Q: How can a small protein grip a surface where acidic side chains crowd beside a hydrophobic patch? That is the problem posed by this site on a bacterial NUDIX hydrolase, and the binder is a 93-residue minibinder.

Target sequence: MHDYPYHIVAVMGVVTNSEGRILLVKTERRGWEPLGGQVEAGENLIEALQREILEESGCTVTVDKLVGVYSNPAPPPKLIFAFSCSHAAGEPQPSHETSDAGWFTPEEALQMVVHQPQHVRLRDVLSHNESIIYRSYTTNPYQVLYEKRF

Starting binder: SLLKEMARAFLRFAEEYLESGAFANASAEKVLSRIMRRVAKAFIGPFGESDDPELEREYSKFKKAYHALKEELRNSGLSPEEAAIEAARRLAE

The predicted pose of the binder on its target:
Amino acid sequence: MHDYPYHIVAVMGVVTNSEGRILLVKTERRGWEPLGGQVEAGENLIEALQREILEESGCTVTVDKLVGVYSNPAPPPKLIFAFSCSHAAGEPQPSHETSDAGWFTPEEALQMVVHQPQHVRLRDVLSHNESIIYRSYTTNPYQVLYEKRF
Amino acid sequence: SLLKEMARAFLRFAEEYLESGAFANASAEKVLSRIMRRVAKAFIGPFGESDDPELEREYSKFKKAYHALKEELRNSGLSPEEAAIEAARRLAE
């Protein structure tokens, strides 16, 4: 029906609790990863991120800052927005989508998230200052095509 | 095969939504779209990225076959949810 070009639009959240620990979830296929997912029609990016975090972990959060915008133009093209988030309520629980969930130090989290695009985005959020990162990249292999801070 | 595993995952997610009454509270196409995104999340990942090009190709094949079968079944008179579930059942076989 539609002939419009598709992009996958997704959101990623790095959730920090009051002790400075990072929320991660575990999946059977990919291991430990930050929380997030694809944006659905009818929700904005913040709504999508809060929904995904709740579904994956049982936690509610406040979304604090936009840290980066990541563009992979190769098919299927992807546009990913990464945010810093603060834990608000709920204890991390596994879900139908995740086999485990928990709090880790930033150092542990960086060791545990091994998928390179996710690892780099996690590092960006953990080292975030005032600027917003724009990065265009490929996978298979991972390569940075363009990067600029705004 | 990976395609059959994806079809089985689709059926599992569809069953969850049927049991929760989700199809009664939203358009069937919106719910079905969400189920497909959960399949993508389970196999490709939450950000639509995989280090495995074969997995991406198999997911694309699954989507194409699913939509073609669903269209045929819709044209034969099945509701959107009935057509989707039957399409996934055939692909899981």

A: The starting design puts basic residues from its second helix, including Arg34 and Lys41, against the target's glutamates. The following loop sets Phe47 on the hydrophobic patch and pairs Glu49 with target Arg121. All structures and binding effects here are model predictions, and experiments might show otherwise.

Q: What does E16Q+S50Q do to the binder?

A: Predicted affinity stays about level. Gln16, in the first helix, picks up a contact with target His96. In the loop, Gln50 lacks the backbone hydrogen bond that Ser50 makes to target Asn140, and binder Pro53 also leaves that residue. Gain and loss may cancel. The starting sequence remains the working design.

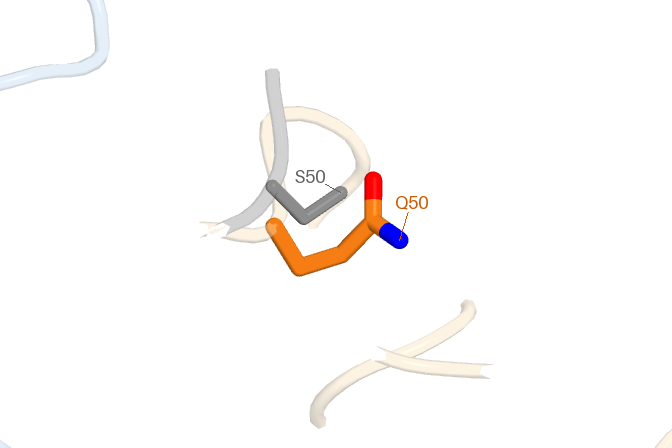
S50Q, with no target residue near enough to draw; close-ups show old side chains in gray, new ones in orange and target residues in blue. Dashes in these pictures mark polar contacts in a single prediction; the text goes by what most predictions agree on, which may be fewer bonds.

Q: How does F47Y fare?

A: The modelled interaction is essentially unchanged. Like phenylalanine, tyrosine at this loop position rests against target Met12, Gly36, Ile80 and Gln118, though it loses Val11. The ring seems to do the work, and the added hydroxyl finds no hydrogen bond to the target. Phe47 stays.

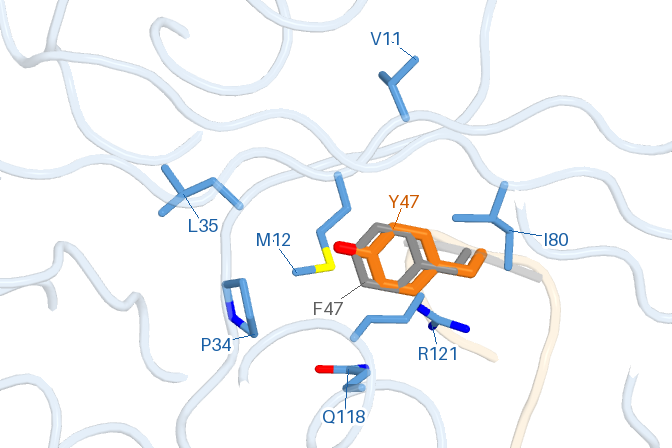
F47Y among target Val11, Met12, Ile80 and Gln118.

Q: What about F43G?

A: Predicted affinity rises. Phe43, in the second helix, lies against target Arg29, whereas glycine hydrogen-bonds to that residue through its backbone. Binder Ser33 also gains contacts with target Glu40 and Ala41, while binder Arg38 loses its salt bridge to target Glu97. Removing the ring may let the helix settle differently. The working design now carries Gly43.

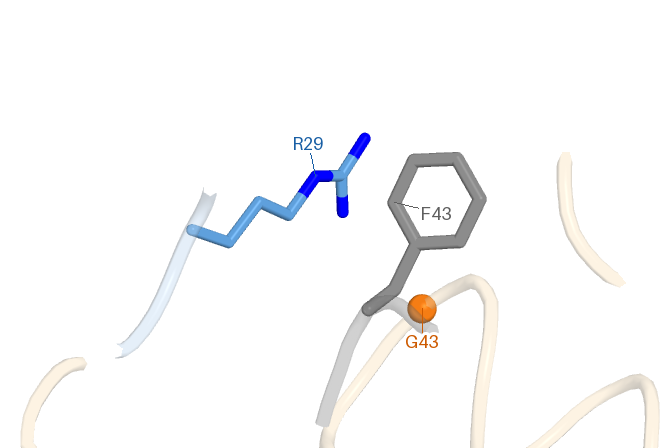
F43G beside target Arg29.

Q: What comes of K30R+S60A+E71H?

A: This candidate makes the modelled interaction stronger. In the second helix, Lys30 only grazes target Ala41, but Arg30 forms salt bridges with target Glu40 and Glu43. In the third helix, Ala60 keeps serine's contact with target Pro75 but not Pro76, and His71 trades packing on target Met1 for a light touch on His2. Arginine's broad, charged tip is a plausible contributor, although the changes arrive together and none can take sole credit. All three are kept.

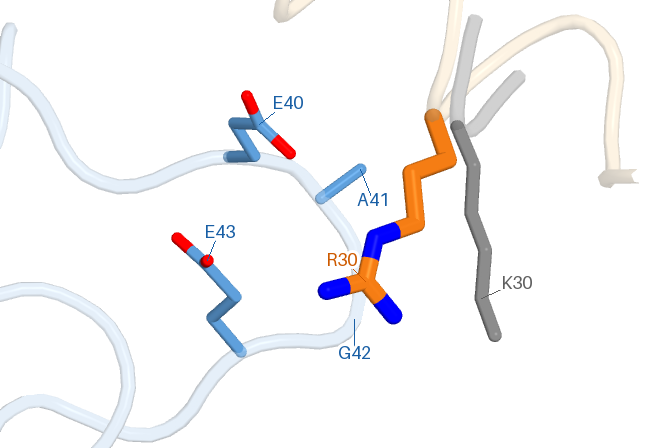
K30R beside target Glu40, Ala41, Gly42 and Glu43.

Q: And A68S?

A: Predicted affinity falls. Neither alanine nor serine at this third-helix position holds a steady contact with the target, and binder Ala60 even gains one with target Pro76, so the contacts do not explain the drop. Serine's lower preference for helices is one possible cause. Ala68 is retained.

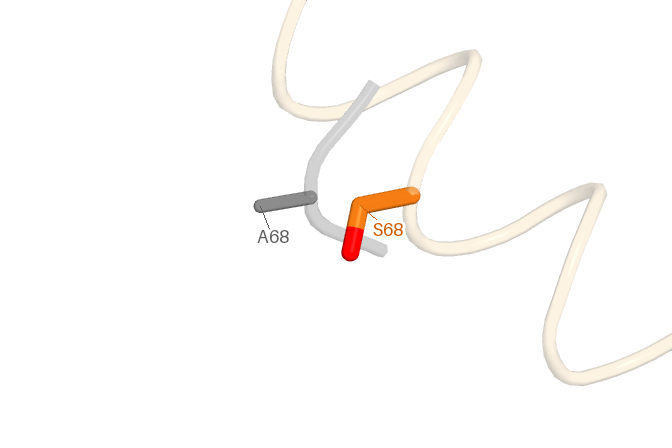
A68S, with no target residue near enough to draw.

Q: What happens with R30K+R34Y?

A: The modelled interaction gets weaker. Lys30 has no lasting target contact in place of arginine's salt bridges to Glu40 and Glu43. Tyr34, one helical turn along, gives up the salt bridge to target Glu40 and lies against Glu55 and Glu97 instead. Packing a neutral ring on acidic residues probably repays little of the lost charge pairing, though the two changes cannot be separated. Both arginines stay.

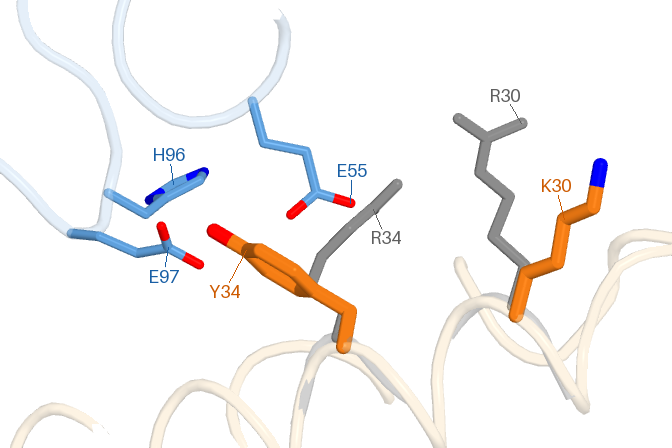
R30K+R34Y with target Glu55, His96 and Glu97, the old binder overlaid on the new pose.

Q: What does R30L do?

A: Predicted affinity falls sharply. Leucine packs against target Ala41 but cannot pair with Glu40 or Glu43, and farther off, binder Asp51 loses its hydrogen bond to target His115. This candidate changes position 30 alone, supporting the inference that arginine's charge and reach matter here. The working design keeps Arg30.

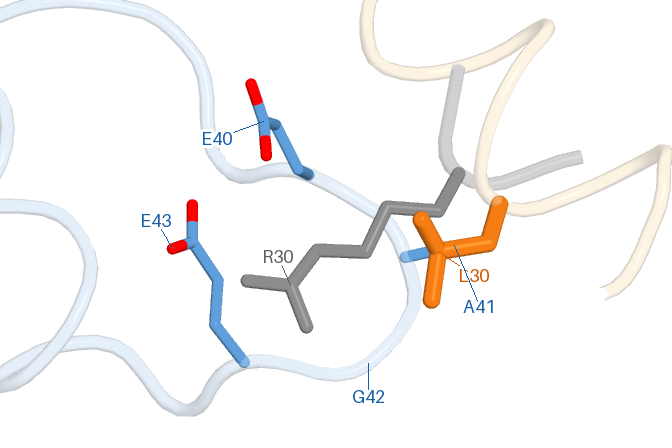
R30L near target Glu40, Ala41 and Glu43.

Q: How about E49L?

A: The modelled interaction becomes much weaker, and the binder has no reliably predicted placement. From the loop, Glu49 forms a salt bridge with target Arg121, hydrogen-bonds to Tyr137 and lies against Lys78 and Pro117. Leucine is similar in size but can make neither polar bond, which suggests that the carboxylate anchors the loop. What leucine itself would touch is uncertain. Glu49 stays.

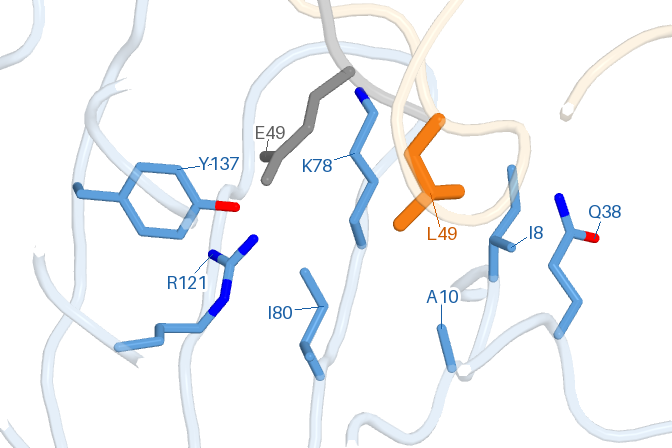
E49L with target residues including Lys78, Arg121 and Tyr137.

Q: What is the effect of K63L?

A: Predicted affinity rises. Lys63, in the third helix, packs against target Ile8. Leucine keeps that contact and adds Pro76, which binder Ala60 now touches too, although binder Glu49 loses its packing on target Tyr137. A branched hydrocarbon probably suits these nonpolar neighbours better than a chain ending in a charge. Leu63 joins the working design.

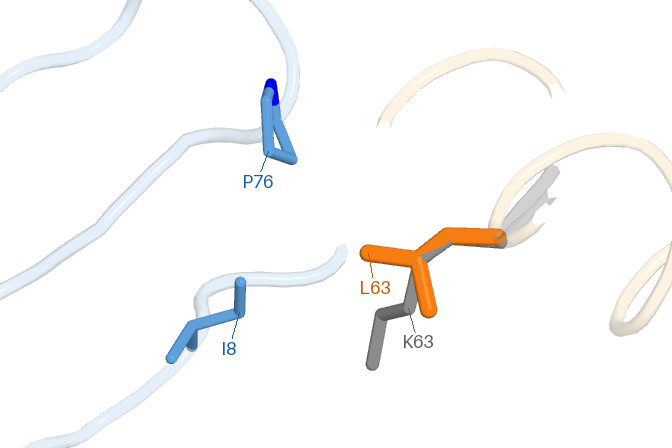
K63L beside target Ile8 and Pro76.

Q: Where does A42I+A60L lead?

A: To a large fall in predicted affinity. Ile42, in the second helix, only brushes target Arg29, as alanine does, and Leu60 touches the same Pro75 and Pro76 as Ala60. The losses lie elsewhere: binder Arg30 parts from target Glu40 and Glu43, and binder Leu63 from target Ile8. Extra bulk may shift the binder, but either change could be responsible. Neither is kept.

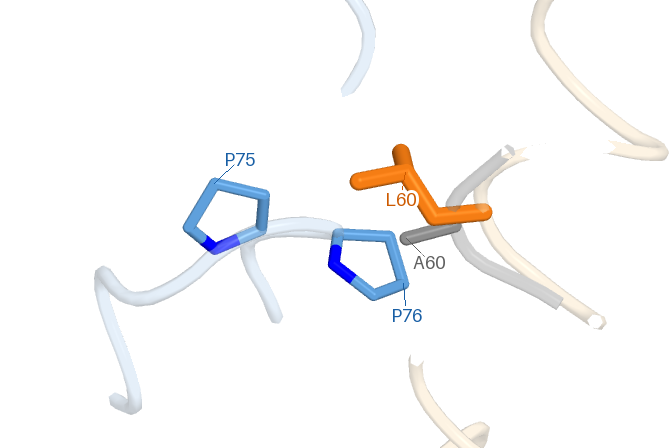
A60L beside target Pro75 and Pro76.

Q: And M36S+A60M+H67Y?

A: The modelled interaction is far weaker. Ser36, in the second helix, loses methionine's faint contact with target Gln38. Met60 still meets target Pro75 and Pro76, and Tyr67, in the third helix, rests on target Tyr6 as histidine does. Again binder Arg30 loses its salt bridges and Leu63 leaves target Ile8. The shared pattern points to crowding at position 60, though no candidate enlarges it alone. The working design is unchanged.

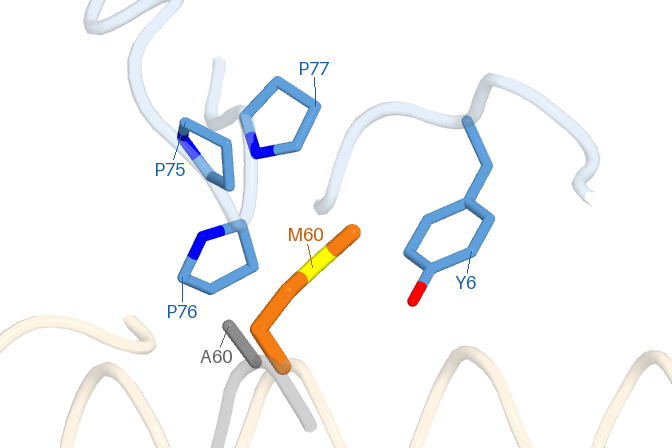
A60M with target Tyr6, Pro75, Pro76 and Pro77.

Q: What does G43F+I44V give?

A: A rise in predicted affinity. In the working design, Gly43 and Ile44 of the second helix only skim target Arg30. Val44 does the same, and the restored Phe43 lightly touches target Arg29. Elsewhere, binder Lys64 gains a salt bridge with target Asp3, and binder His67 packs on target Tyr4, while binder Glu49 exchanges packing on target His115 and Pro117 for Tyr137. The local contacts explain little. Since both removing and restoring Phe43 accompany gains, its effect may depend on neighbours such as position 44. Both changes carry forward.

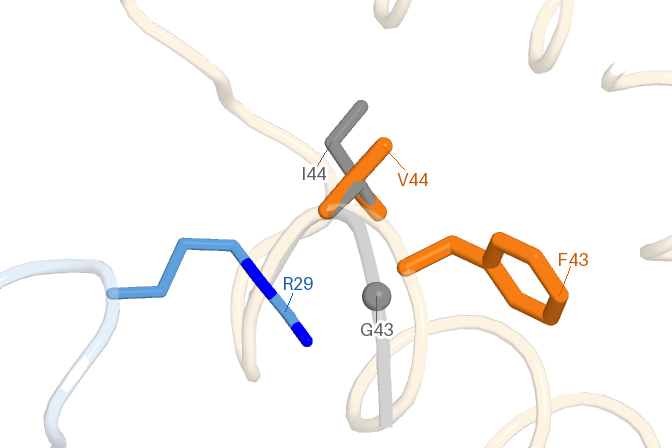
G43F+I44V near target Arg29.

Q: What about D52P?

A: Predicted affinity drops steeply. Asp52, in the loop just before the third helix, makes only slight contact with target Asn140, and proline makes no steady contact. Binder Ser50 loses its backbone hydrogen bond to Asn140, and binder Pro46 its own to target Gln38. Proline restricts the backbone and lacks an amide hydrogen, so it may distort the loop despite some gains elsewhere. Asp52 stays.

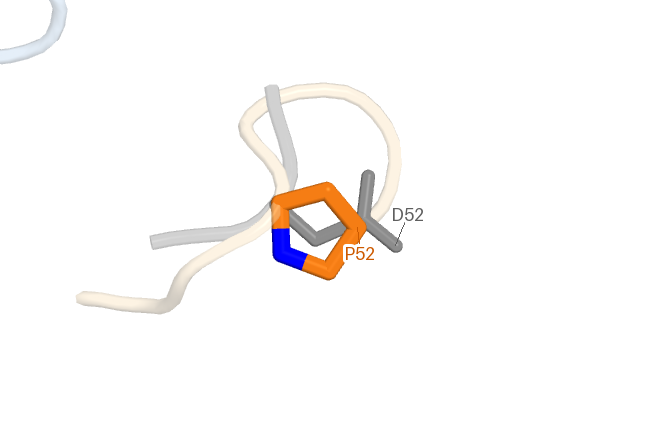
D52P, with no target residue near enough to draw.

Q: How does E56K turn out?

A: The modelled interaction gets much weaker. The binder's Glu56, in the third helix, hydrogen-bonds to target Thr139 and Asn140. Lysine still bonds to Thr139 but not Asn140, from which binder Ser50 and Pro53 also separate. The reversed charge may additionally be unwelcome near target Lys78. The change is dropped.

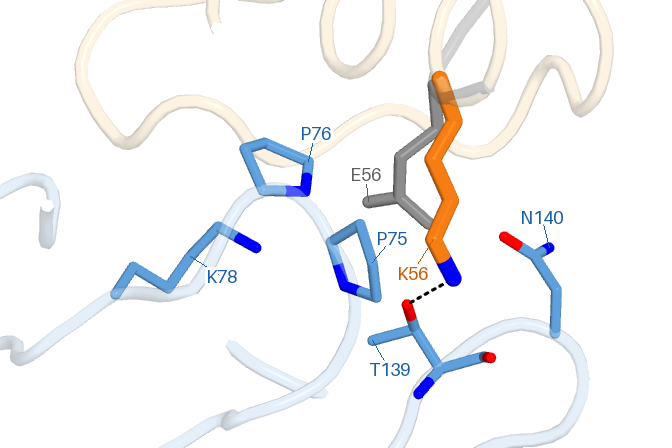
E56K near target Lys78, Thr139 and Asn140.

Q: And E56F?

A: Predicted affinity falls a long way. Phenylalanine packs on target Pro76 but gives up the hydrogen bonds to Thr139 and Asn140, and the distant binder Arg30 loses its salt bridges. Both replacements lack glutamate's negative charge and its bond to Asn140, suggesting that neither a hydrogen-bond donor nor a ring can stand in for it. Glu56 remains.

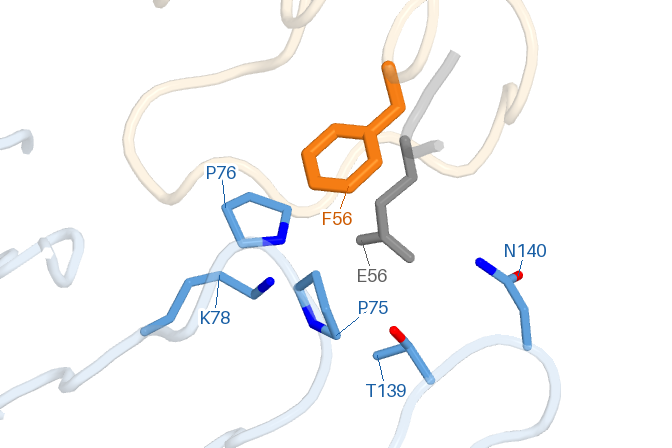
E56F near target Pro76, Thr139 and Asn140.

Q: Which design comes out best overall?

A: The one reached with G43F+I44V. It differs from the start by K30R+I44V+S60A+K63L+E71H, its modelled interaction is far stronger, and its interface is predicted with confidence.

Final binder: SLLKEMARAFLRFAEEYLESGAFANASAERVLSRIMRRVAKAFVGPFGESDDPELEREYAKFLKAYHALKHELRNSGLSPEEAAIEAARRLAE

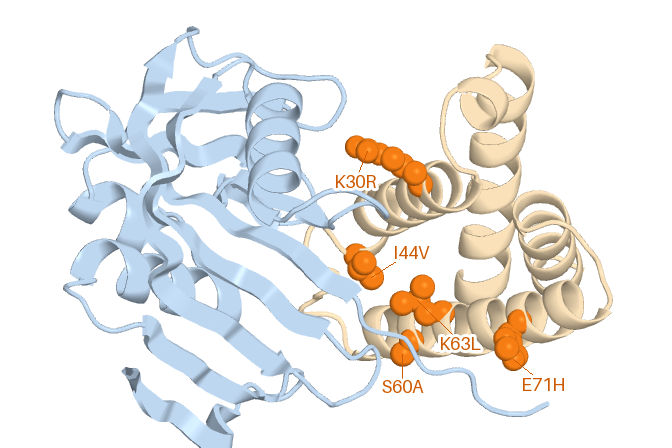
The final complex, with the target in pale blue, the binder in pale orange and side chains that differ from the start as orange spheres.

Q: What does this target want from a binder?

A: The predictions favor positive charges along the second helix, above all arginine at binder position 30, facing target Glu40 and Glu43. Binder Arg34, Arg37 and Lys41 extend that pairing across the acidic surface, though none is changed alone. In the loop, they favor an aromatic ring at 47, either phenylalanine or tyrosine, and glutamate at 49 for target Arg121 and Tyr137. In the third helix, they favor glutamate at 56 for target Thr139 and Asn140, leucine at 63 for target Ile8 and Pro76, and alanine over serine at 68. A small residue at 60 looks preferable, on less direct evidence.

They disfavor hydrophobic replacements at binder positions 30, 49 and 56, charge reversal at 56, and proline at 52. Nonpolar side chains seem to help where the target is nonpolar, provided the binder's salt bridges and hydrogen bonds stay in place.